# Fitting a nanobody to an arginine-rich surface of an HNH endonuclease

A surface crowded with arginines poses a chemical choice. Each arginine ends in a positive charge that can pair with a carboxylate, but its flat head and aliphatic stem can also lie against uncharged groups. This site on an HNH endonuclease mixes such residues with acidic and aromatic ones, so composition alone cannot tell which side chain belongs where.

Target sequence: MTDALFEIPDSERVPAAPAEQLTRGQRRQRLVDARIAASTHPLGYLPLHPQAAHGRDGDGLRCGSCRWRVTIRHHDRTYPKCHYPDHLGRHPRDTACESSDVRAWWPACHDHEEDPT

Starting nanobody sequence: EVQLVESGGGLVQPGGSLRLSCAASGFAFRYFAMSWVRQAPGKGLEWIGRIWVFGFTDYNPSLESLVTISRDNSKNTLYLQMNSLRAEDTATYYCARDDEGDWYGGQLEFDYWGQGTTVTVSS

The two are predicted to dock like this:
């Protein structure tokens, strides 16, 4: 077998991706914006409600008006989560990770139900 | 268009109290979190606190004992109550529409800001 670990030519070197220079919050915000632009909920796997807002501005339904968006308080911190249930009553959209936090301004997903009050 | 207009600033003596208001229009106020931020002369922005859609409040720990944030959704109005004011509380106070961003580097990434109201604490 060749000792195939040859020097890589400069033309084949990949510079550090621009995303590596962004904070974690900035990378997440870019992902959220890209998903909204692609008509996908920021959680990534949910279709938008037909009347969902299209961004931070303008009219439309948002997660902040959804009955399933709940606030979890733990050790003096607040974690906004979606508690839309599965068929067993579990809350699969609420993971232990920050990536499952649901911001009030986000466009509503197709399971949106307004708080009846 | 979104508008945020602060009011209630002015001159107050040390130890005094003041209540600031922020009148919101152009958006569905009750579905957004809101924050207060201040900027002392010659200083950077300092986040004061956030009131969530459900009415929960989070505060900058250094200011928690001095301030109370509340909202009245029927009047589209955000409030900041300040007590035991000191000279170092002299600042311009802004309300901001809050996107519920978290602790990432402390950056204040609000999409709409008011013009601010000036509070001066002086004898």
């Amino acid at each position: 077998m060749t000792d195939a670990l040859f020097e890589i030519p400069d033309s084949e070197r990949v510079p550090a991706a621009p995303a590596e220079q962004l904070t974690r919050g900035q990378r997440r915000q870019r992902l959220v914006d890209a998903r909204i632009a692609a008509s996908t909920h920021p959680l990534g796997y949910l279709p938008l409600h037909p009347q969902a807002a299209h961004g931070r501005d303008g009219d439309g339904l948002r997660c902040g008006s959804c009955r399933w968006r709940v606030t979890i308080r733990h050790h003096d911190r607040t974690y906004p989560k979606c508690h839309y249930p599965d068929h067993l009553g579990r809350h699969p959209r609420d993971t232990a990770c920050e990536s499952s936090d649901v911001r009030a301004w986000w466009p509503a997903c197709h399971d949106h139900e307004e708080d009846p009050t | 268009e979104v508008q945020l207009v602060e009011s209630g600033g002015g001159l107050v003596q040390p130890g005094g109290s003041l209540r600031l208001s922020c009148a919101a229009s152009g958006f569905a106020f009750r579905y957004f979190a809101m924050s207060w931020v201040r900027q002392a002369p010659g200083k950077g922005l300092e986040w004061i606190g956030r009131i969530w859609v459900f009415g929960f409040t989070d505060y900058n720990p250094s200011l928690e004992s001095l301030v109370t944030i509340s909202r009245d959704n029927s009047k589209n109005t955000l409030y900041l109550q300040m007590n035991s004011l000191r000279a170092e509380d002299t600042a311009t106070y802004y309300c901001a529409r809050d996107d519920e961003g978290d602790w990432y580097g402390g950056q204040l990434e609000f999409d709409y800001w008011g013009q601010g109201t000036t509070v001066t604490v002086s004898s």

All structures and binding outcomes described here were computed, and none was measured in the laboratory. Each mutant was made from the best design so far, called the parent, and compared with it. Numbering is sequential along each chain and follows no antibody scheme.

## CDR2 and CDR3 beside the target strands

The substitution F54D replaced a CDR2 phenylalanine whose contacts were unknown, because the starting design could not be placed reliably on the target. Predicted binding was improved, and the mutant became the parent. The aspartate only grazed target T71, so direct contacts did not explain the gain, although a negative charge may have suited the basic surroundings.

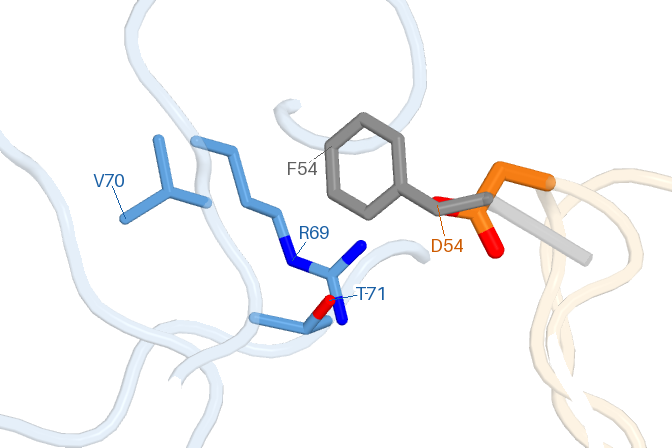
F54D is shown with target R69, V70 and T71, with the old side chain gray, the new one orange and target residues blue. Only one of the repeated predictions is pictured each time, with dashes for its possible hydrogen bonds; the text goes by what most predictions agree on, which may be fewer bonds.

In CDR3, Y104E replaced a tyrosine that lay against target R77. Predicted binding was essentially unchanged, and the tyrosine was kept. The glutamate still rested on R77 and added a salt bridge, while a shift in pose moved binder F56 from target R73 to T71. The new charge pair evidently brought no net advantage.

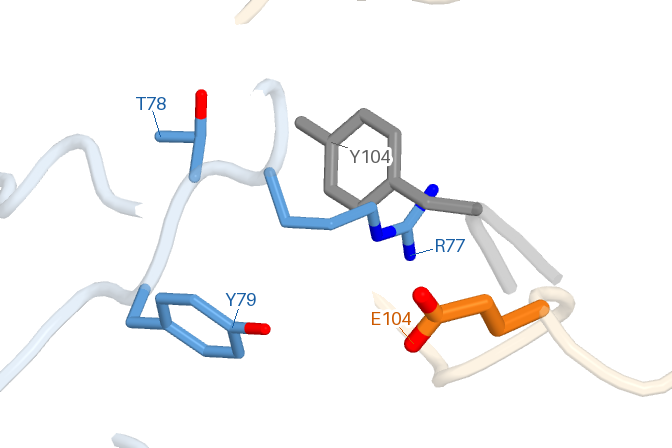
Y104E is shown with target R77, T78 and Y79.

V53I lengthened a CDR2 valine that touched target A104. This substitution was predicted to boost binding and was carried forward. Isoleucine reached target G64 as well as A104, although binder D99 lost its salt bridge to target R103. The extra carbon probably filled a small space beside these two compact target residues.

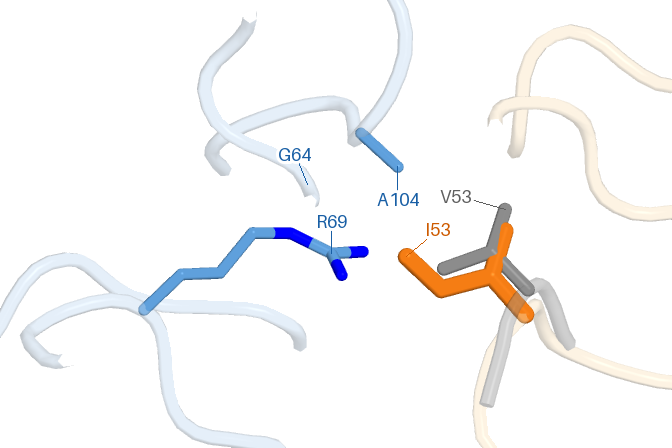
V53I appears beside target G64, R69 and A104.

## CDR3 among the arginines

D99S altered a CDR3 aspartate that formed a salt bridge with target R56 and used its backbone to hydrogen-bond to target R103. The mutant was predicted to bind more weakly. Serine kept the backbone bond but lost the salt bridge, and binder Y104 lost a hydrogen bond to the backbone of target D76. Serine was probably too small to offer anything in exchange.

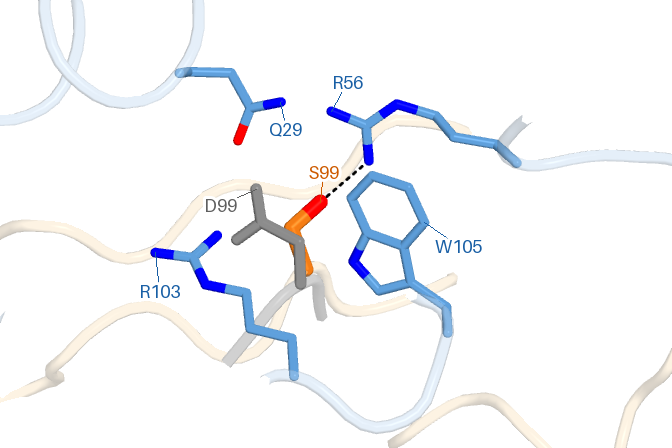
D99S is drawn with target Q29, R56, R103 and W105.

D99K reversed the charge of the same aspartate, the partner of target R56. Predicted binding was sharply reduced, and D99 stayed. The model found no dependable pose from which to read contacts, but repulsion between lysine and target R56 and R103 was a plausible cause.

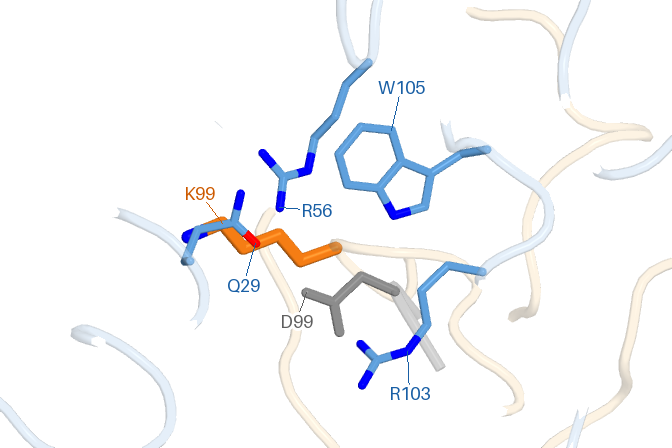
D99K is overlaid on the parent's pose, with target Q29, R56, R103 and W105.

D102Q replaced a CDR3 aspartate that paired with target R77 but also sat near the like charge of target E98. The mutant outperformed the parent in silico and took its place. Glutamine lay against target Y79 and E98 and hydrogen-bonded to the backbone of target T78. In the shifted pose, binder D58 and D99 gained salt bridges to target R73 and R103, respectively, while some hydrogen bonds elsewhere were lost. The neutral amide probably relieved repulsion while remaining able to make polar contacts.

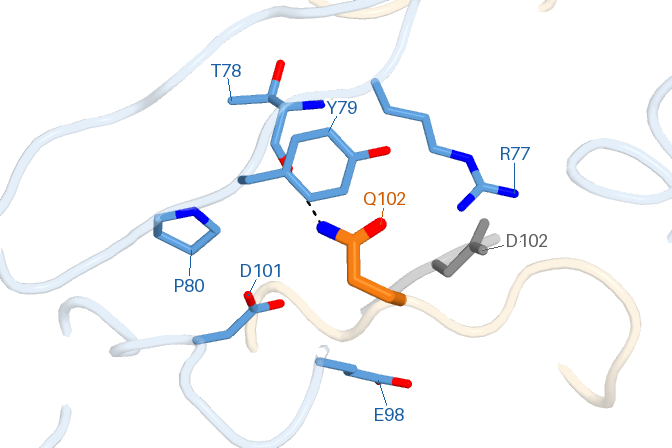
D102Q is shown with the old binder overlaid on the new pose, near target R77, T78, Y79 and E98.

E100W exchanged a CDR3 glutamate that formed a salt bridge with target R69, leaned on R103 and hydrogen-bonded to the backbone of A104. By the model, this mutant was far less likely to bind. Tryptophan met target G25, R28, Q29 and R103, but the pose moved, separating binder W52 from target P80 and binder I53 from target G64. The ring was probably too bulky for the space the glutamate had occupied.

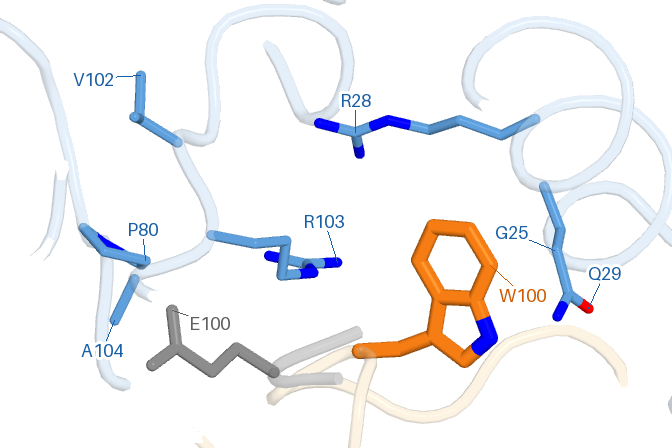
E100W is shown with target residues including G25, R28, Q29 and R103.

Farther along CDR3, Q107E put a charge on a residue that merely brushed target T23. Predicted binding stayed about level, and the parent was retained. The glutamate found no lasting partner, and the salt bridges from binder D58 and D99 disappeared as the pose shifted. Those bridges therefore seemed to contribute little.

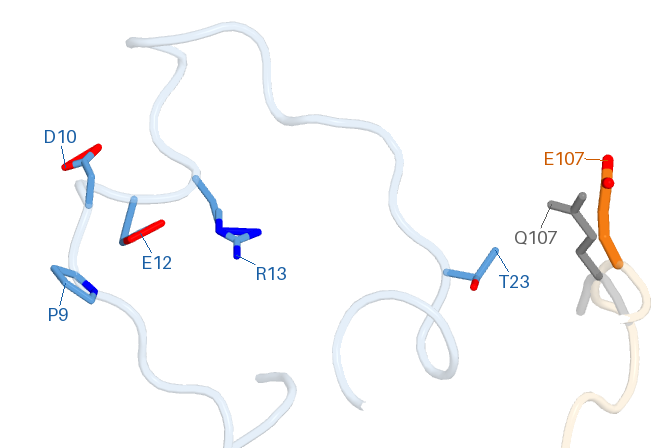
Q107E appears with target P9, D10, E12, R13 and T23.

## CDR1 and CDR2 around target G64 and P80

I53L moved the branch point of the CDR2 side chain that contacted target G64 and A104. The substitution was predicted to diminish binding. Leucine kept only the A104 contact, and salt bridges rearranged around a shifted pose. Since the two residues are isomers, shape was the likely explanation.

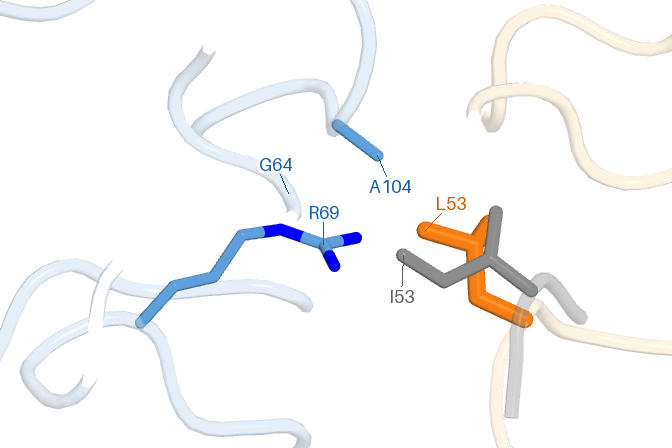
I53L is drawn with target G64, R69 and A104.

In CDR1, Y31D replaced a tyrosine that spread across target R62, G64 and S65 and shared a backbone-to-backbone hydrogen bond with target W105. The mutant underperformed in silico. Aspartate touched only R62, with which it formed a salt bridge. That pairing apparently could not repay the loss of broad contact and of the backbone bond.

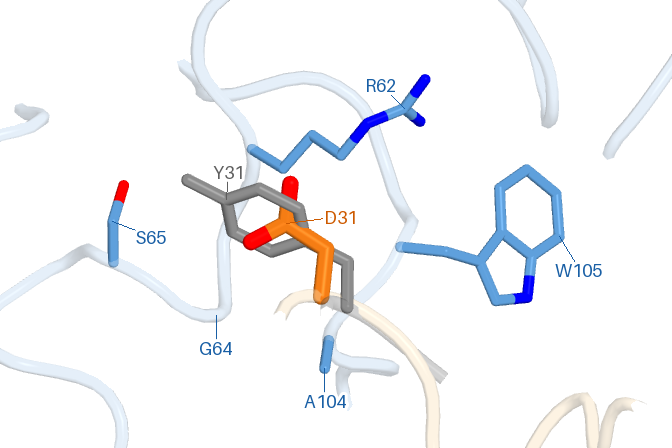
Y31D is shown with target R62, G64, S65, A104 and W105.

W52S removed a CDR2 indole ring that rested on target T78 and P80. Predicted binding was reduced. Serine made no persistent contact, and in the altered pose binder F56 and D58 lost target R73, while binder Q102 lost its hydrogen bond to target T78. The large ring may have both covered the target surface and positioned its neighbors.

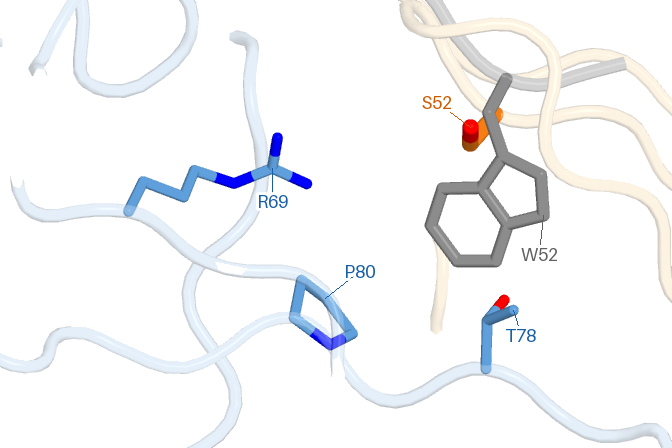
W52S appears beside target R69, T78 and P80.

## The center and rim of the interface

E100Q neutralized the glutamate that engaged target R69, R103 and A104, while preserving its length. The mutant performed about as well as the parent in silico and was not adopted. Glutamine touched target G25 and made a backbone hydrogen bond to target R103. As the pose shifted, binder A28 gained a backbone bond to target R56, and binder Y31 traded target S65 for A104 and W105. The charge thus seemed dispensable, perhaps because other contacts compensated.

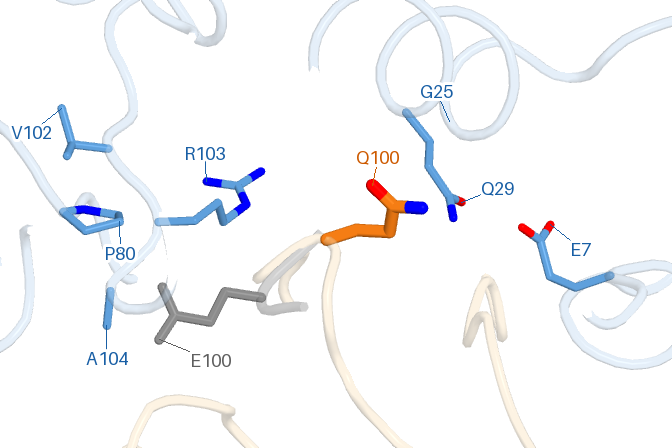
E100Q is shown with target residues including G25, Q29, R103 and A104.

F32D replaced a CDR1 phenylalanine that lay against target R56 and W105. Predicted binding was little changed, so F32 remained. Aspartate gave up that packing for a salt bridge with R56, and binder D58 lost its bridge to target R73. Here the exchange of a ring for a charge appeared roughly even.

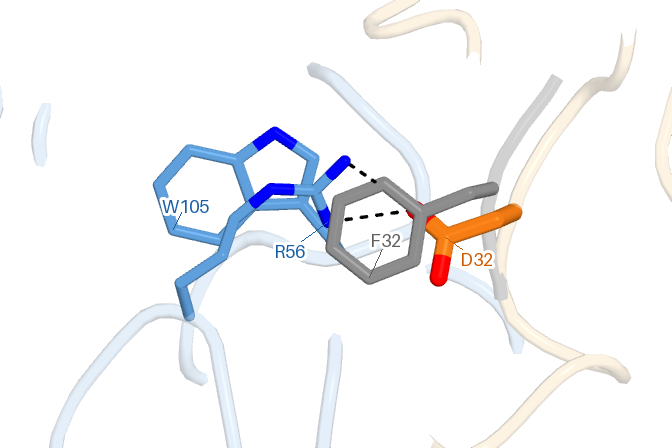
F32D is drawn with target R56 and W105.

W103Y trimmed a CDR3 tryptophan that had no regular partner on the target. The model predicted similar binding, and the parent stood. Tyrosine only skimmed target R77, and binder D99 lost its bridge to target R103. Binder position 103 probably carried little of the interface.

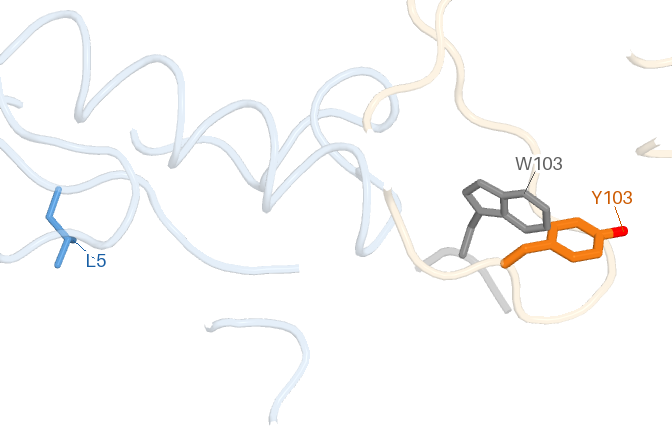
W103Y is shown with target L5.

I53Q placed a polar amide where isoleucine had fitted against target G64 and A104. The mutant was predicted to bind much more weakly. Glutamine retained only A104, and the shifted pose lost the backbone bond between binder Y31 and target W105, along with the contact of binder F32 with target R56. A longer, polar side chain probably fitted poorly enough to disturb CDR1 as well.

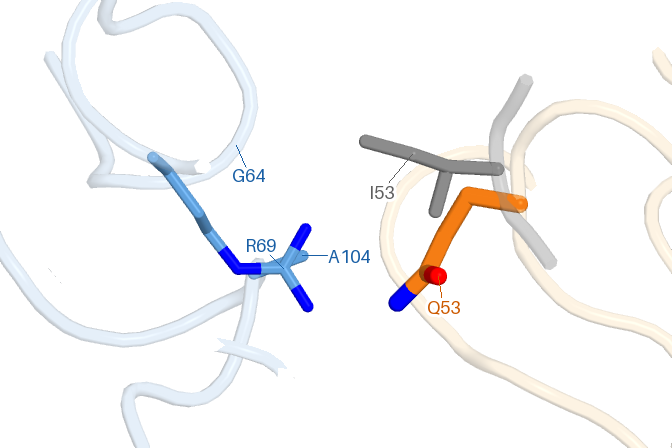
I53Q appears with target G64, R69 and A104.

Y104W enlarged the CDR3 ring that leaned on target R77. Predicted binding was about the same, and tyrosine was again kept. Tryptophan made the same contact, while target R73 switched partners from binder D58 to D54. Given the earlier result with glutamate, this position seemed to accept quite different side chains that could lie along the arginine.

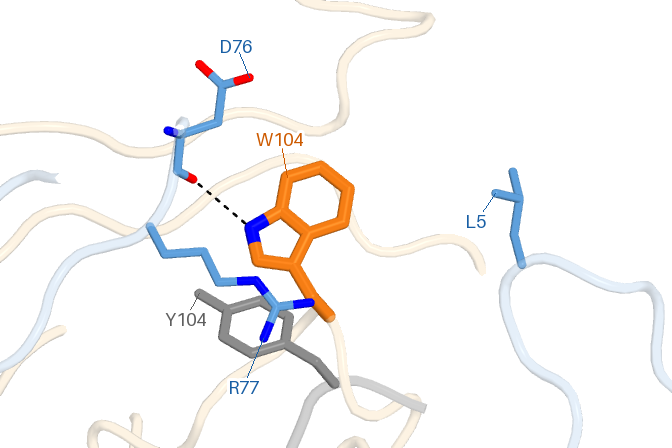
Y104W is drawn with target L5, D76 and R77.

W52M put a flexible hydrophobic chain in place of the ring covering target T78 and P80. This mutant was less likely to bind, by the model. Methionine reached T78 but not P80, although the shifted pose let binder D99 pair with target R56. As with serine, the likely deficit was the broad, rigid face of tryptophan.

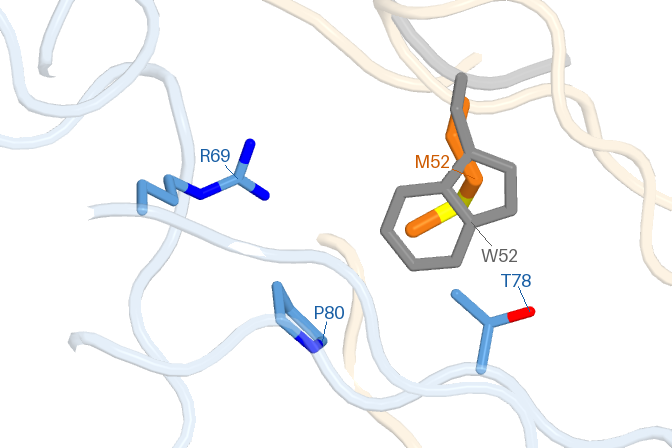
W52M is shown beside target R69, T78 and P80.

## CDR3 along target R103 to W105

D99L introduced a hydrocarbon side chain in place of the aspartate that, in this parent, held target R103 through a salt bridge and a backbone hydrogen bond. The mutant was predicted to bind more tightly and became the parent. Leucine nestled against target R56 and W105, and its backbone hydrogen-bonded to target R103 and W105.

The pose also shifted. Binder Y31 gained a hydrogen bond to target S65, framework L45 met target F6, and binder D54 replaced D58 at target R73. Binder W52 lost target P80, and binder Q102 lost its bond to target T78. Leucine probably supplied packing that serine could not, without the positive charge of lysine.

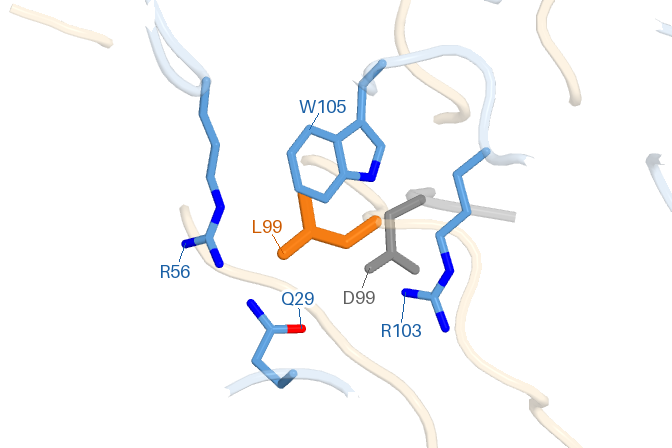
D99L appears with target Q29, R56, R103 and W105.

E100D shortened the neighboring glutamate, which still paired with target R69, lay on R103 and hydrogen-bonded to the backbone of A104. The substitution was predicted to diminish binding greatly and was set aside. No reliable pose emerged, so contacts could not explain the loss. Because glutamine had been tolerated in an earlier parent and tryptophan had not, reach and size probably mattered more than charge.

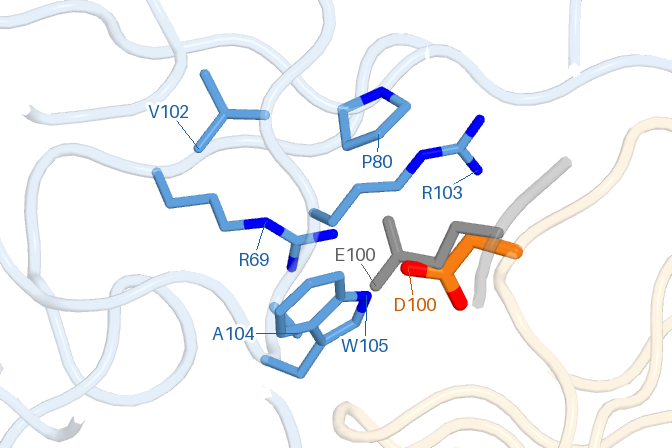
E100D is drawn with target residues including R69, R103, A104 and W105.

## The whole interface

The best design carried V53I+F54D+D99L+D102Q. It far outperformed the starting nanobody in silico, although its interface was predicted with only moderate confidence.

Final nanobody sequence: EVQLVESGGGLVQPGGSLRLSCAASGFAFRYFAMSWVRQAPGKGLEWIGRIWIDGFTDYNPSLESLVTISRDNSKNTLYLQMNSLRAEDTATYYCARDLEGQWYGGQLEFDYWGQGTTVTVSS

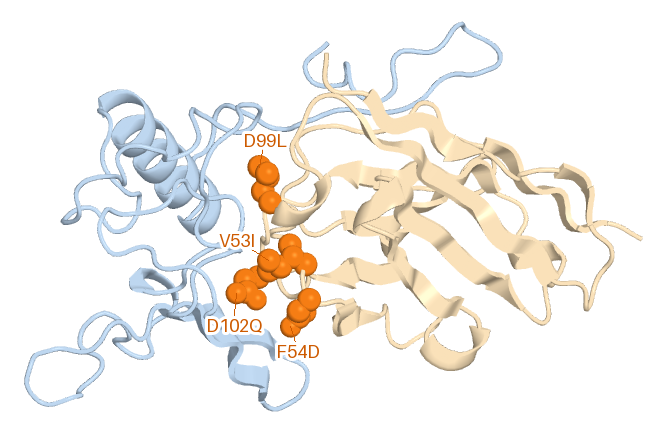
The final complex is shown with the target pale blue, the binder pale orange and side chains that differ from the start as orange spheres.

The predictions favored a binder that fitted closely around target R103 to W105. In the binder, this meant leucine at 99, a side chain of glutamate's or glutamine's length at 100, isoleucine at 53 and tyrosine at 31. Nearby, they favored a broad tryptophan at 52 against target T78, neutral glutamine at 102 beside target E98, and aspartate over phenylalanine at 54 near target R73. Binder positions 32, 103, 104 and 107 tolerated the substitutions tried. Binder R97, E109 and D111 formed salt bridges with target D57, R103 and R56, respectively, but their importance was not tested.

The predictions disfavored lysine or serine at binder position 99, a shorter or much bulkier residue at 100, a polar or differently branched residue at 53, and loss of the rings at 31 and 52. Despite the target's many arginines, trading a ring for an acid at 31, 32 or 104 created a salt bridge without improving predicted binding. The model favored matching each side chain to the local shape, and avoiding like charges, over simply adding negative charge.